# Designing an antibody Fv against a Bacillaceae SH3 domain-containing protein

The target, an SH3 domain-containing protein from Bacillaceae: MANSSRKATVRNKEVCTYARPSKKAIIVKHYDKGVQLTVYPIIKGWYELRPVDVDGIMNTEFIEESEIKFN

The starting Fv, numbered sequentially along its heavy (H:) and light (L:) chains: VH: QVQLVQSGAEVKKPGASVKVSCKASGYTSTDRFMHWVRQAPGQGLEWMGWIDFNRGSTNFAQIFQGRVTLTRDTSISTAYMDLNRLKSDDTAVYYCARDPDPVGGISVEPMAVWGAGTTVTVSS VL: DIQMTQSPSSLSASVGDRVTITCQASQDVLDFVNWYQQQPGKAPKLLIYDASNLFTGVPSRFSGSGSGTDFTFTISSLQPEDIGTYYCQQDLGNDTFGGGTKLEIK

A model of the two together, with the target as the first chain:
């Protein structure tokens, strides 16, 4: 697993993340435009978020490349 | 090329309602926002709200909440703006405008495609 | 709502001049500022998006810069067809436009 994460900004409104790297998957969370994310490459067109905090549980989320821009 | 074709001019009395249509022709992406922007005579541009054409969700400028309703019919690629309880200062040109289609897998949100505008005149 | 203060409200310049228009946002909007041109009797046209990106088909004499709260739009060499009113607009939050800058050719 590559250690290289990237900082990205949500570039559009009404952006959501999915349980798998597919727009047909269950929506996990909604993000406001301008929000800063740490993302990991996974497959073409998709990035993974690995939120781990509050409860210590990682609830993996996937976001489309088209919805973010890298800092 | 996407073109936005708006319904014709309207003359209304105070207290009435108006419904302006905006039909997208050409290539149609149903995951774009349709914005409504108005311009009173001699004045600047005033954003009213957007509708997510795909999901139907809406967002409005505070001054229009409760007076404006945005809807769409995806089967005919048409968005609608309803403004009720019209006042004389609602006299304006009403534009629809849309985000550009994605290029190279990149989606951006500026208003790249504009209709020609619909003049609504509210006179007592 | 985020306010956009645009200046000047009007200006007059000669063909070939460098023209600069500014906008100030009431809060940090990152680089989410767009610039539009509206020629007399026409709908607005998008020129610049996300502060500095030239929209497809827009002449290279148009440019933009800035981030945070202060934004600048420049026409490097004014042409007769550039007459019109120019608007900045932020789209981080609920969209808001600047008051506009009416540009006249001497």
């Amino acid at each position: 697993m590559a250690n290289s994460s990237r900082k990205a900004t949500v570039r559009n409104k009404e952006v959501c993340t999915y349980a798998r790297p597919s727009k047909k998957a269950i929506i996990v969370k909604h993000y406001d435009k301008g929000v800063q994310l740490t993302v990991y490459p996974i497959i073409k067109g998709w990035y993974e978020l690995r939120p781990v905090d509050v409860d210590g549980i990682m609830n993996t989320e996937f976001i489309e490349e088209s919805e973010i821009k890298f800092n | 090329q996407v073109q936005l074709v708006q319904s014709g001019a309207e003359v209304k009395k105070p207290g009435a309602s108006v419904k302006v249509s905006c039909k997208a022709s050409g290539y149609t992406s149903t995951d774009r926002f349709m914005h409504w922007v108005r311009q009173a005579p001699g004045q600047g541009l005033e954003w009213m709200g957007w509708i997510d054409f795909n999901r139907g969700s809406t967002n409005f400028a505070q001054i229009f909440q409760g007076r404006v309703t945005l809807t769409r019919d995806t089967s005919i690629s048409t968005a609608y703006m309803d403004l009720n309880r019209l006042k004389s200062d609602d006299t304006a040109v009403y534009y629809c405008a849309r985000d550009p289609d994605p290029v190279g897998g990149i989606s951006v949100e500026p208003m790249a495609v504009w209709g020609a505008g619909t003049t609504v005149t509210v006179s007592s | 709502d985020i306010q956009m203060t645009q200046s000047p409200s009007s200006l007059s310049a000669s063909v070939g001049d460098r023209v600069t228009i500014t906008c100030q946002a009431s809060q940090d909007v990152l680089d989410f500022v767009n610039w539009y041109q509206q020629q007399p009797g026409k709908a607005p046209k998008l020129l610049i998006y996300d502060a500095s990106n030239l929209f497809t088909g827009v002449p290279s004499r148009f440019s933009g810069s800035g981030s945070g709260t202060d934004f600048t739009f420049t026409i490097s060499s004014l042409q007769p067809e550039d007459i019109g009113t120019y608007y900045c607009q932020q789209d981080l939050g609920n969209d808001t436009f600047g008051g506009g800058t009416k540009l006249e050719i001497k």

All structures here are predicted, and every change in binding comes from a computer model's assessment of them rather than from measurement.

## Mutant 1: H:S107L

The swap H:S107L, in CDR-H3, is predicted to be harmless but no improvement, so the starting design stays. H:Ser107 uses its backbone to hydrogen-bond with the target's Asn12 and Ser66 (target residues carry no prefix). Leucine keeps these bonds, adds one to Arg11 and rests against Ser66. Elsewhere, L:Asp50 loses its salt bridge to Lys69, which may cancel the benefit.

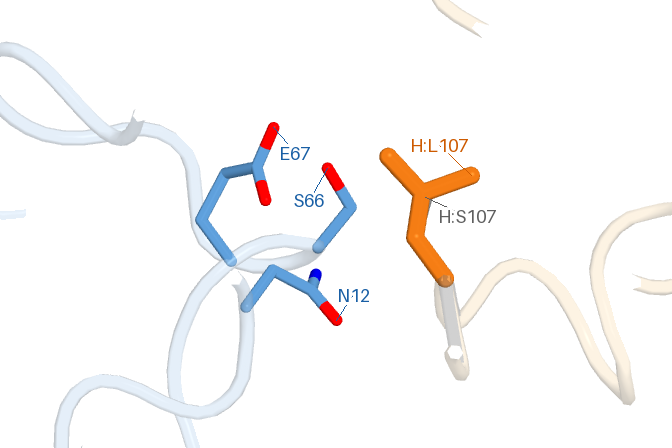
H:S107L near Asn12, Ser66 and Glu67, with the old side chain gray, the new one orange and the target's residues blue. Throughout, dashed lines are the polar contacts of just the one model drawn; the text goes by what most predictions agree on, which may be fewer bonds.

## Mutant 2: L:D31S

In CDR-L1, L:D31S gives a predicted loss and is dropped. L:Asp31 forms a salt bridge with Lys69, which a short, neutral serine cannot reproduce. The mutant cannot be placed reliably on the target, so blaming the missing charge is an inference from the old contact.

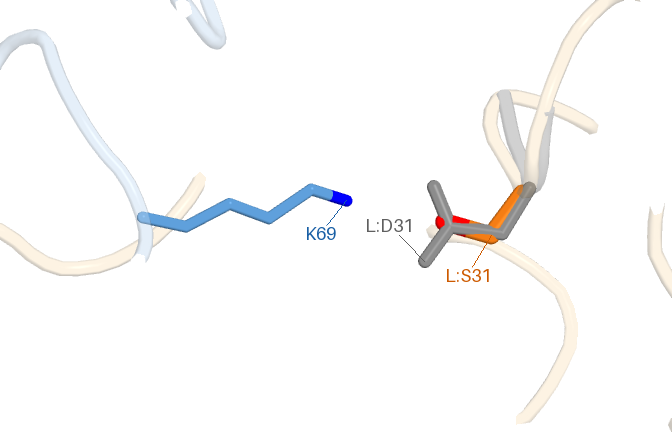
L:D31S laid onto the earlier design's pose, beside the target's Lys69.

## Mutant 3: L:F32L/L:D95T

The pair L:F32L/L:D95T is predicted to be harmful and is not kept. L:Phe32 in CDR-L1 lies against Thr9, Arg11, Lys33 and Lys69, while L:Asp95 in CDR-L3 pairs with the charge of Lys13. Leucine lacks the flat face that suits long lysine and arginine side chains, and threonine has no charge. Either could matter, but the mutant's binding geometry is uncertain.

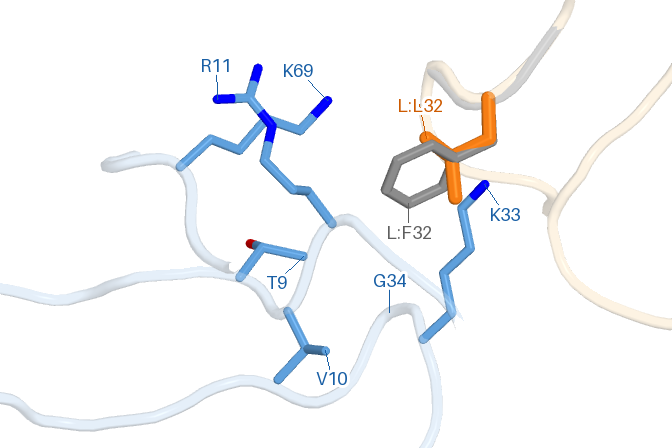
L:F32L overlaid on the earlier design's pose, among target residues including Thr9, Arg11, Lys33 and Lys69.

## Mutant 4: H:E109Y/L:D91Y/L:L92F

A large predicted loss follows H:E109Y/L:D91Y/L:L92F, leaving the start as the best design so far. All three original residues meet Lys33: H:Glu109 in CDR-H3 and L:Asp91 in CDR-L3 through salt bridges, and L:Leu92 through packing. No dependable pose emerges for the mutant. Removing two acids while crowding three rings around one lysine plausibly spoils both charge and fit.

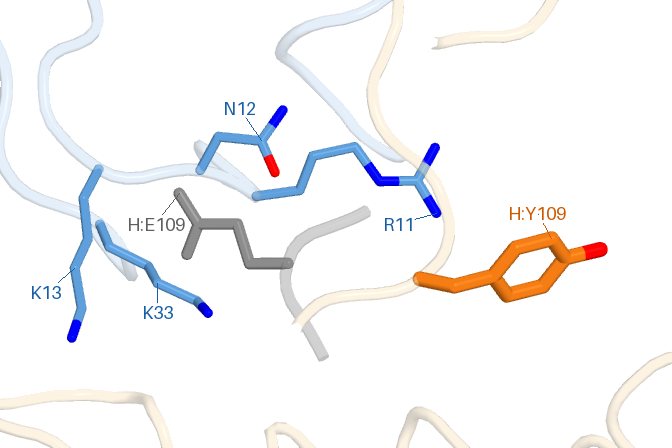
H:E109Y placed on the earlier design's pose, with the target's Arg11, Asn12, Lys13 and Lys33.

## Mutant 5: H:F33L/H:D52S

The pair H:F33L/H:D52S is predicted to be helpful, and this mutant becomes the best design so far. In CDR-H1, H:Phe33 touches Lys13 and Glu14, whereas leucine here touches only Lys13. In CDR-H2, H:Asp52 holds a negative charge close to Glu14, and the serine replacing it makes no stable contact. Relief of that repulsion is a likely explanation, although neither swap is tested alone.

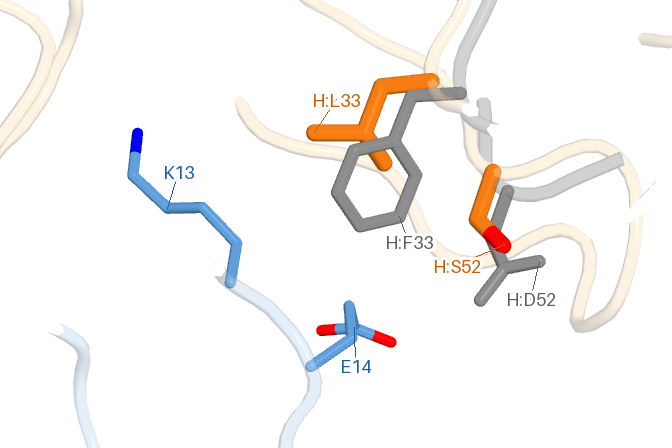
H:F33L/H:D52S beside the target's Lys13 and Glu14.

## Mutant 6: H:R55Q/H:S57K/L:F32R

Combining H:R55Q/H:S57K/L:F32R is predicted to be very harmful, and none of it carries forward. In the best design so far, H:Arg55 makes a salt bridge with Glu14 and bonds to its backbone, while its CDR-H2 neighbour H:Ser57 adds a hydrogen bond. The mutant's placement is unreliable. Still, glutamine cannot form the salt bridge, and replacing L:Phe32 with arginine would bring positive charge toward Arg11, Lys33 and Lys69.

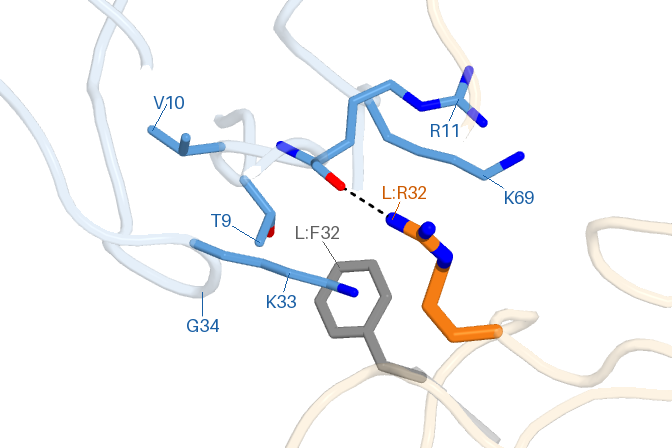
L:F32R with target residues including Thr9, Arg11, Lys33 and Lys69.

## Mutant 7: H:S57T

Neither a gain nor a loss is predicted for H:S57T, so serine stays. Threonine also carries a hydroxyl and preserves the hydrogen bond to Glu14. Nearby, H:Arg55 loses its bond to the Glu14 backbone, with little apparent net cost.

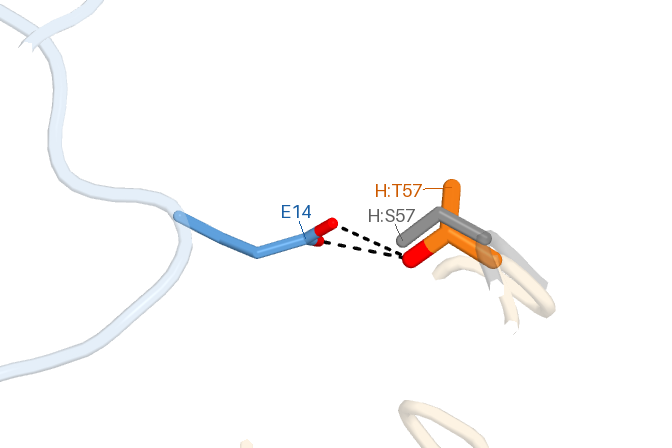
H:S57T next to the target's Glu14.

## Mutant 8: H:G105R/H:S107W/L:L30F

The swaps H:G105R/H:S107W/L:L30F bring a large predicted loss and are discarded. In CDR-H3, H:Arg105 only grazes Gly45 and Ser66, and H:Trp107 leans on Ser66 without serine's backbone bond to Asn12. In CDR-L1, L:Phe30 covers Gly34 as leucine does. Bulky side chains and the loss of a flexible glycine may distort CDR-H3, and new packing between H:Ser52 and Glu14 evidently does not compensate.

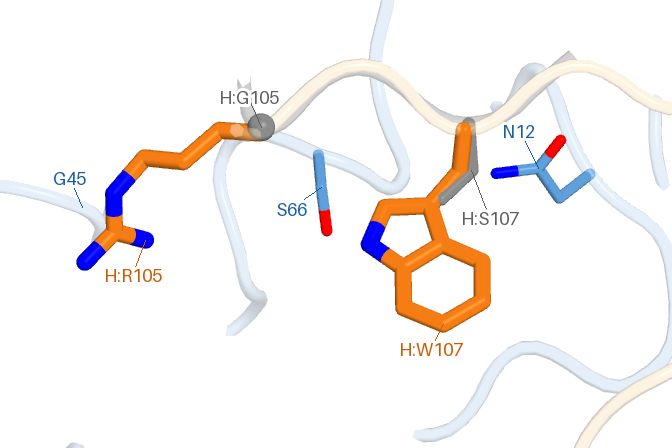
H:G105R/H:S107W with the target's Asn12, Gly45 and Ser66.

## Mutant 9: H:S107N

H:S107N yields a predicted gain and is carried forward. Asparagine retains the backbone bond to Asn12, pairs its backbone with that of Ser66 and hydrogen-bonds to Glu67 in the target's helix. Its neighbour H:Ile106 also settles against Arg11. Since leucine makes similar backbone bonds in mutant 1 without a gain, the amide's reach to Glu67 probably makes the difference.

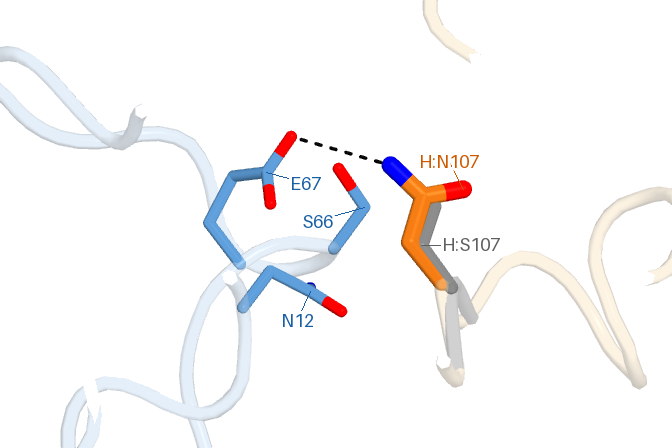
H:S107N alongside the target's Asn12, Ser66 and Glu67.

## Mutant 10: H:E109D

Shortening an acid with H:E109D is predicted to be harmless, and the best design so far is unchanged. Aspartate keeps the salt bridge to Lys33 and the bond to the Lys13 backbone. It trades packing against Lys13 for a hydrogen bond to Asn12, so either length of acid appears to fit.

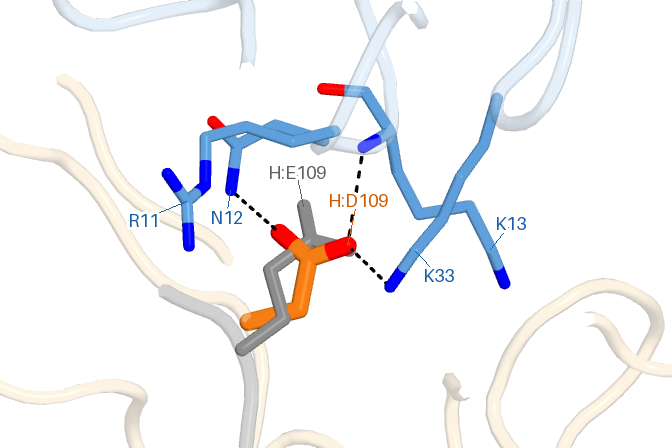
H:E109D among the target's Arg11, Asn12, Lys13 and Lys33.

## Mutant 11: H:R55F/H:N107D/L:L92V

With H:R55F/H:N107D/L:L92V, the predicted loss is large, and the mutant is set aside. H:Phe55 lies against Glu14 but offers neither arginine's salt bridge nor its hydrogen bond. H:Asp107 adds contacts with Arg11 and Ser66, yet places a negative charge beside Glu67, asparagine's bonding partner. L:Val92 scarcely reaches Lys33. Each swap has a plausible cost, and their shares cannot be separated.

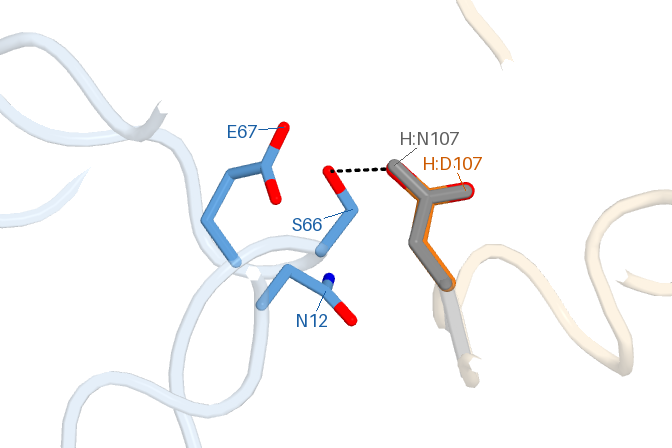
H:N107D near the target's Asn12, Ser66 and Glu67.

## Mutant 12: H:W50Y/H:S57T/H:E109D

Together, H:W50Y/H:S57T/H:E109D are predicted to be helpful, and all three enter the best design so far. In CDR-H2, H:Tyr50 preserves tryptophan's packing against Lys13 and Glu14 and adds a hydrogen bond to Glu14. H:Thr57 still bonds to Glu14, H:Asp109 still pairs with Lys33, and L:Phe32 regains contact with Lys69.

Because H:S57T and H:E109D are each neutral alone, tyrosine is the likeliest source of the gain. It is never tested alone, however, so the swaps could be cooperating.

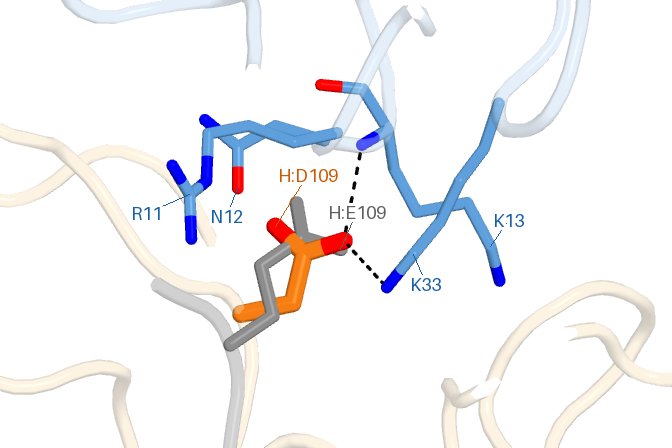
H:E109D in this mutant, with the target's Arg11, Asn12, Lys13 and Lys33.

## Mutant 13: L:F32Y/L:G93L

The light-chain pair L:F32Y/L:G93L is predicted to be strongly harmful and is dropped. Tyrosine bonds to the Val10 backbone and stays against Lys33, but gives up packing with Thr9, Arg11 and Lys69. In CDR-L3, L:Leu93 loses glycine's backbone bond to Lys13. L:Leu30 also leaves Gly34. The added hydroxyl, the bulkier leucine or both may shift the light chain on the target.

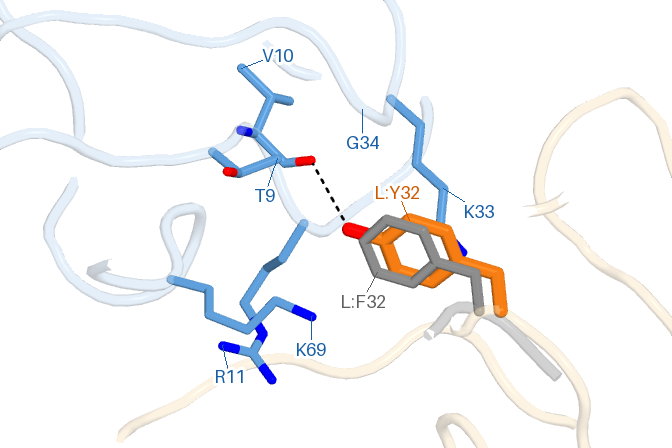
L:F32Y amid the target's Thr9, Val10, Arg11, Lys33, Gly34 and Lys69.

## Mutant 14: H:R32L/H:I106L/H:V108Y

H:R32L/H:I106L/H:V108Y produces a large predicted loss and is not retained. In CDR-H3, H:Leu106 only brushes Arg11, where isoleucine packs, and H:Tyr108 remains as peripheral as valine. In CDR-H1, replacing H:Arg32 removes glancing contacts with Asn12 and Lys13, while H:Asp31 now lies near the like-charged Glu67. These modest changes do not fully explain so large a loss, and altered loop shape may contribute.

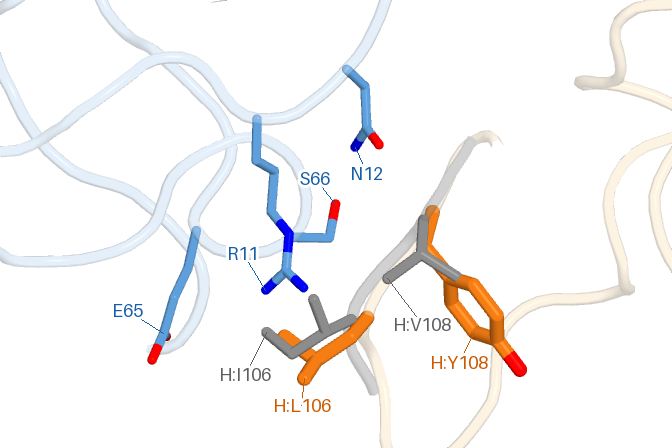
H:I106L/H:V108Y near the target's Arg11, Asn12, Glu65 and Ser66.

## Mutant 15: H:R55L/L:F32D

The combination H:R55L/L:F32D is predicted to be very harmful, so both swaps are discarded. H:Leu55 skims Glu14, Cys16 and Ile27, with none of arginine's polar bonds. L:Asp32 gains a salt bridge to Lys69 but packs only against Lys33, and L:Leu30 loses Gly34. One new charge pair apparently cannot replace both the ring's broad contact and arginine's hold on Glu14.

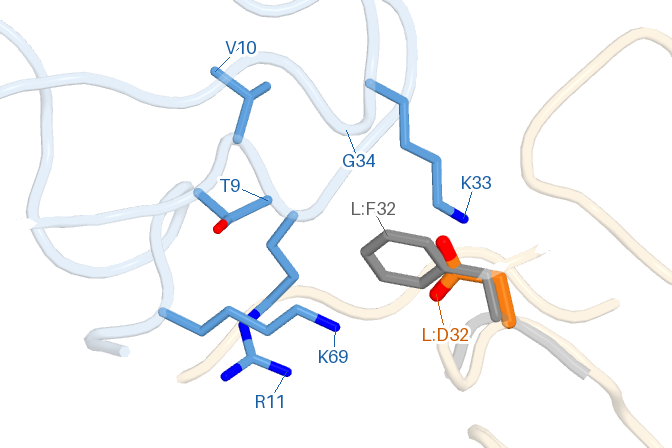
L:F32D facing target residues including Thr9, Arg11, Lys33 and Lys69.

## Mutant 16: H:Y50W/L:D31L/L:N94T

For H:Y50W/L:D31L/L:N94T, a large loss is predicted, and the best design so far stands. Restoring tryptophan removes tyrosine's hydrogen bond to Glu14. L:Leu31 cannot form the salt bridge to Lys69, and L:Phe32 also slips off that lysine. In CDR-L3, L:Thr94 gives up only a faint contact with Lys13. The first two swaps are the likelier causes, consistent with mutants 12 and 2.

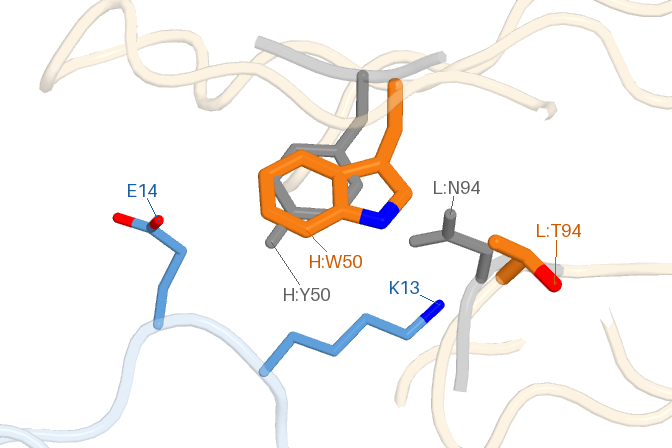
H:Y50W/L:N94T with the target's Lys13 and Glu14.

## Mutant 17: L:N94S

On its own, L:N94S is predicted to be harmless, with no gain to carry forward. L:Asn94 merely grazes Lys13, and serine makes no lasting target contact. This side chain seems to contribute little to the interface.

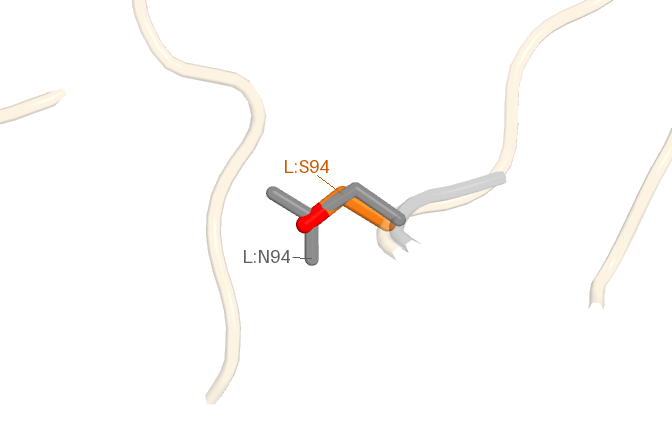
L:N94S, with no target residue close enough to be drawn.

## Mutant 18: H:D109S

H:D109S leads to a predicted loss, so aspartate stays. Serine hydrogen-bonds to Asn12 but loses the salt bridge to Lys33, the bond to the Lys13 backbone and the packing against Asn12 and Lys13. Since glutamate and aspartate perform alike here, the carboxylate probably matters more than the exact length.

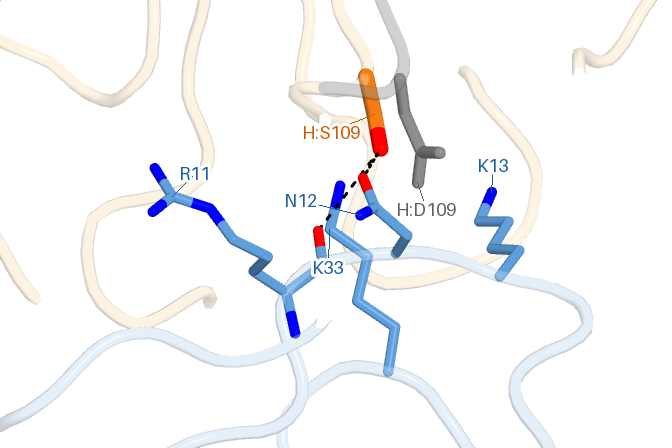
H:D109S beside the target's Arg11, Asn12, Lys13 and Lys33.

## The final design

The best design overall is mutant 12: VH: QVQLVQSGAEVKKPGASVKVSCKASGYTSTDRLMHWVRQAPGQGLEWMGYISFNRGTTNFAQIFQGRVTLTRDTSISTAYMDLNRLKSDDTAVYYCARDPDPVGGINVDPMAVWGAGTTVTVSS VL: DIQMTQSPSSLSASVGDRVTITCQASQDVLDFVNWYQQQPGKAPKLLIYDASNLFTGVPSRFSGSGSGTDFTFTISSLQPEDIGTYYCQQDLGNDTFGGGTKLEIK

It carries H:F33L/H:W50Y/H:D52S/H:S57T/H:S107N/H:E109D with an unchanged light chain. Its predicted gain over the start is large, and its interface is modelled with confidence.

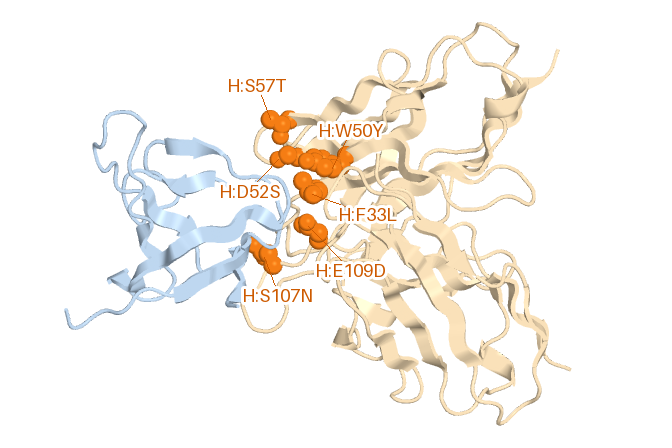
The final complex, with the target pale blue, the binder pale orange and side chains that differ from the start as orange spheres.

## What this target wants from a binder

The predictions favor acids facing the target's lysines: L:Asp31 at Lys69, and aspartate or glutamate at H:109 for Lys33. Single swaps support both. L:Asp91 at Lys33 and L:Asp95 at Lys13 fit the same pattern, though they are changed only in combinations.

Near the target's glutamates, the predictions favor hydrogen-bond donors. H:Tyr50, the positively charged H:Arg55 and serine or threonine at H:57 surround Glu14, with a neutral residue at H:52. H:Asn107 serves Glu67 while its backbone holds Asn12 and Ser66.

The favored packing comes from L:Phe32 across Thr9, Arg11, Lys33 and Lys69, supported by H:Ile106 at Arg11, L:Leu92 at Lys33 and L:Leu30 at Gly34. Every mutant replacing L:Phe32 shows a predicted loss, although each includes other swaps.

The predictions argue against removing salt bridges, placing acids beside Glu14 or Glu67, and crowding Lys33 or CDR-H3 with several large side chains. They also suggest caution in replacing H:Gly105 or L:Gly93. The swaps that fare best are modest ones that preserve the main contacts while adding a hydrogen bond or removing a like charge.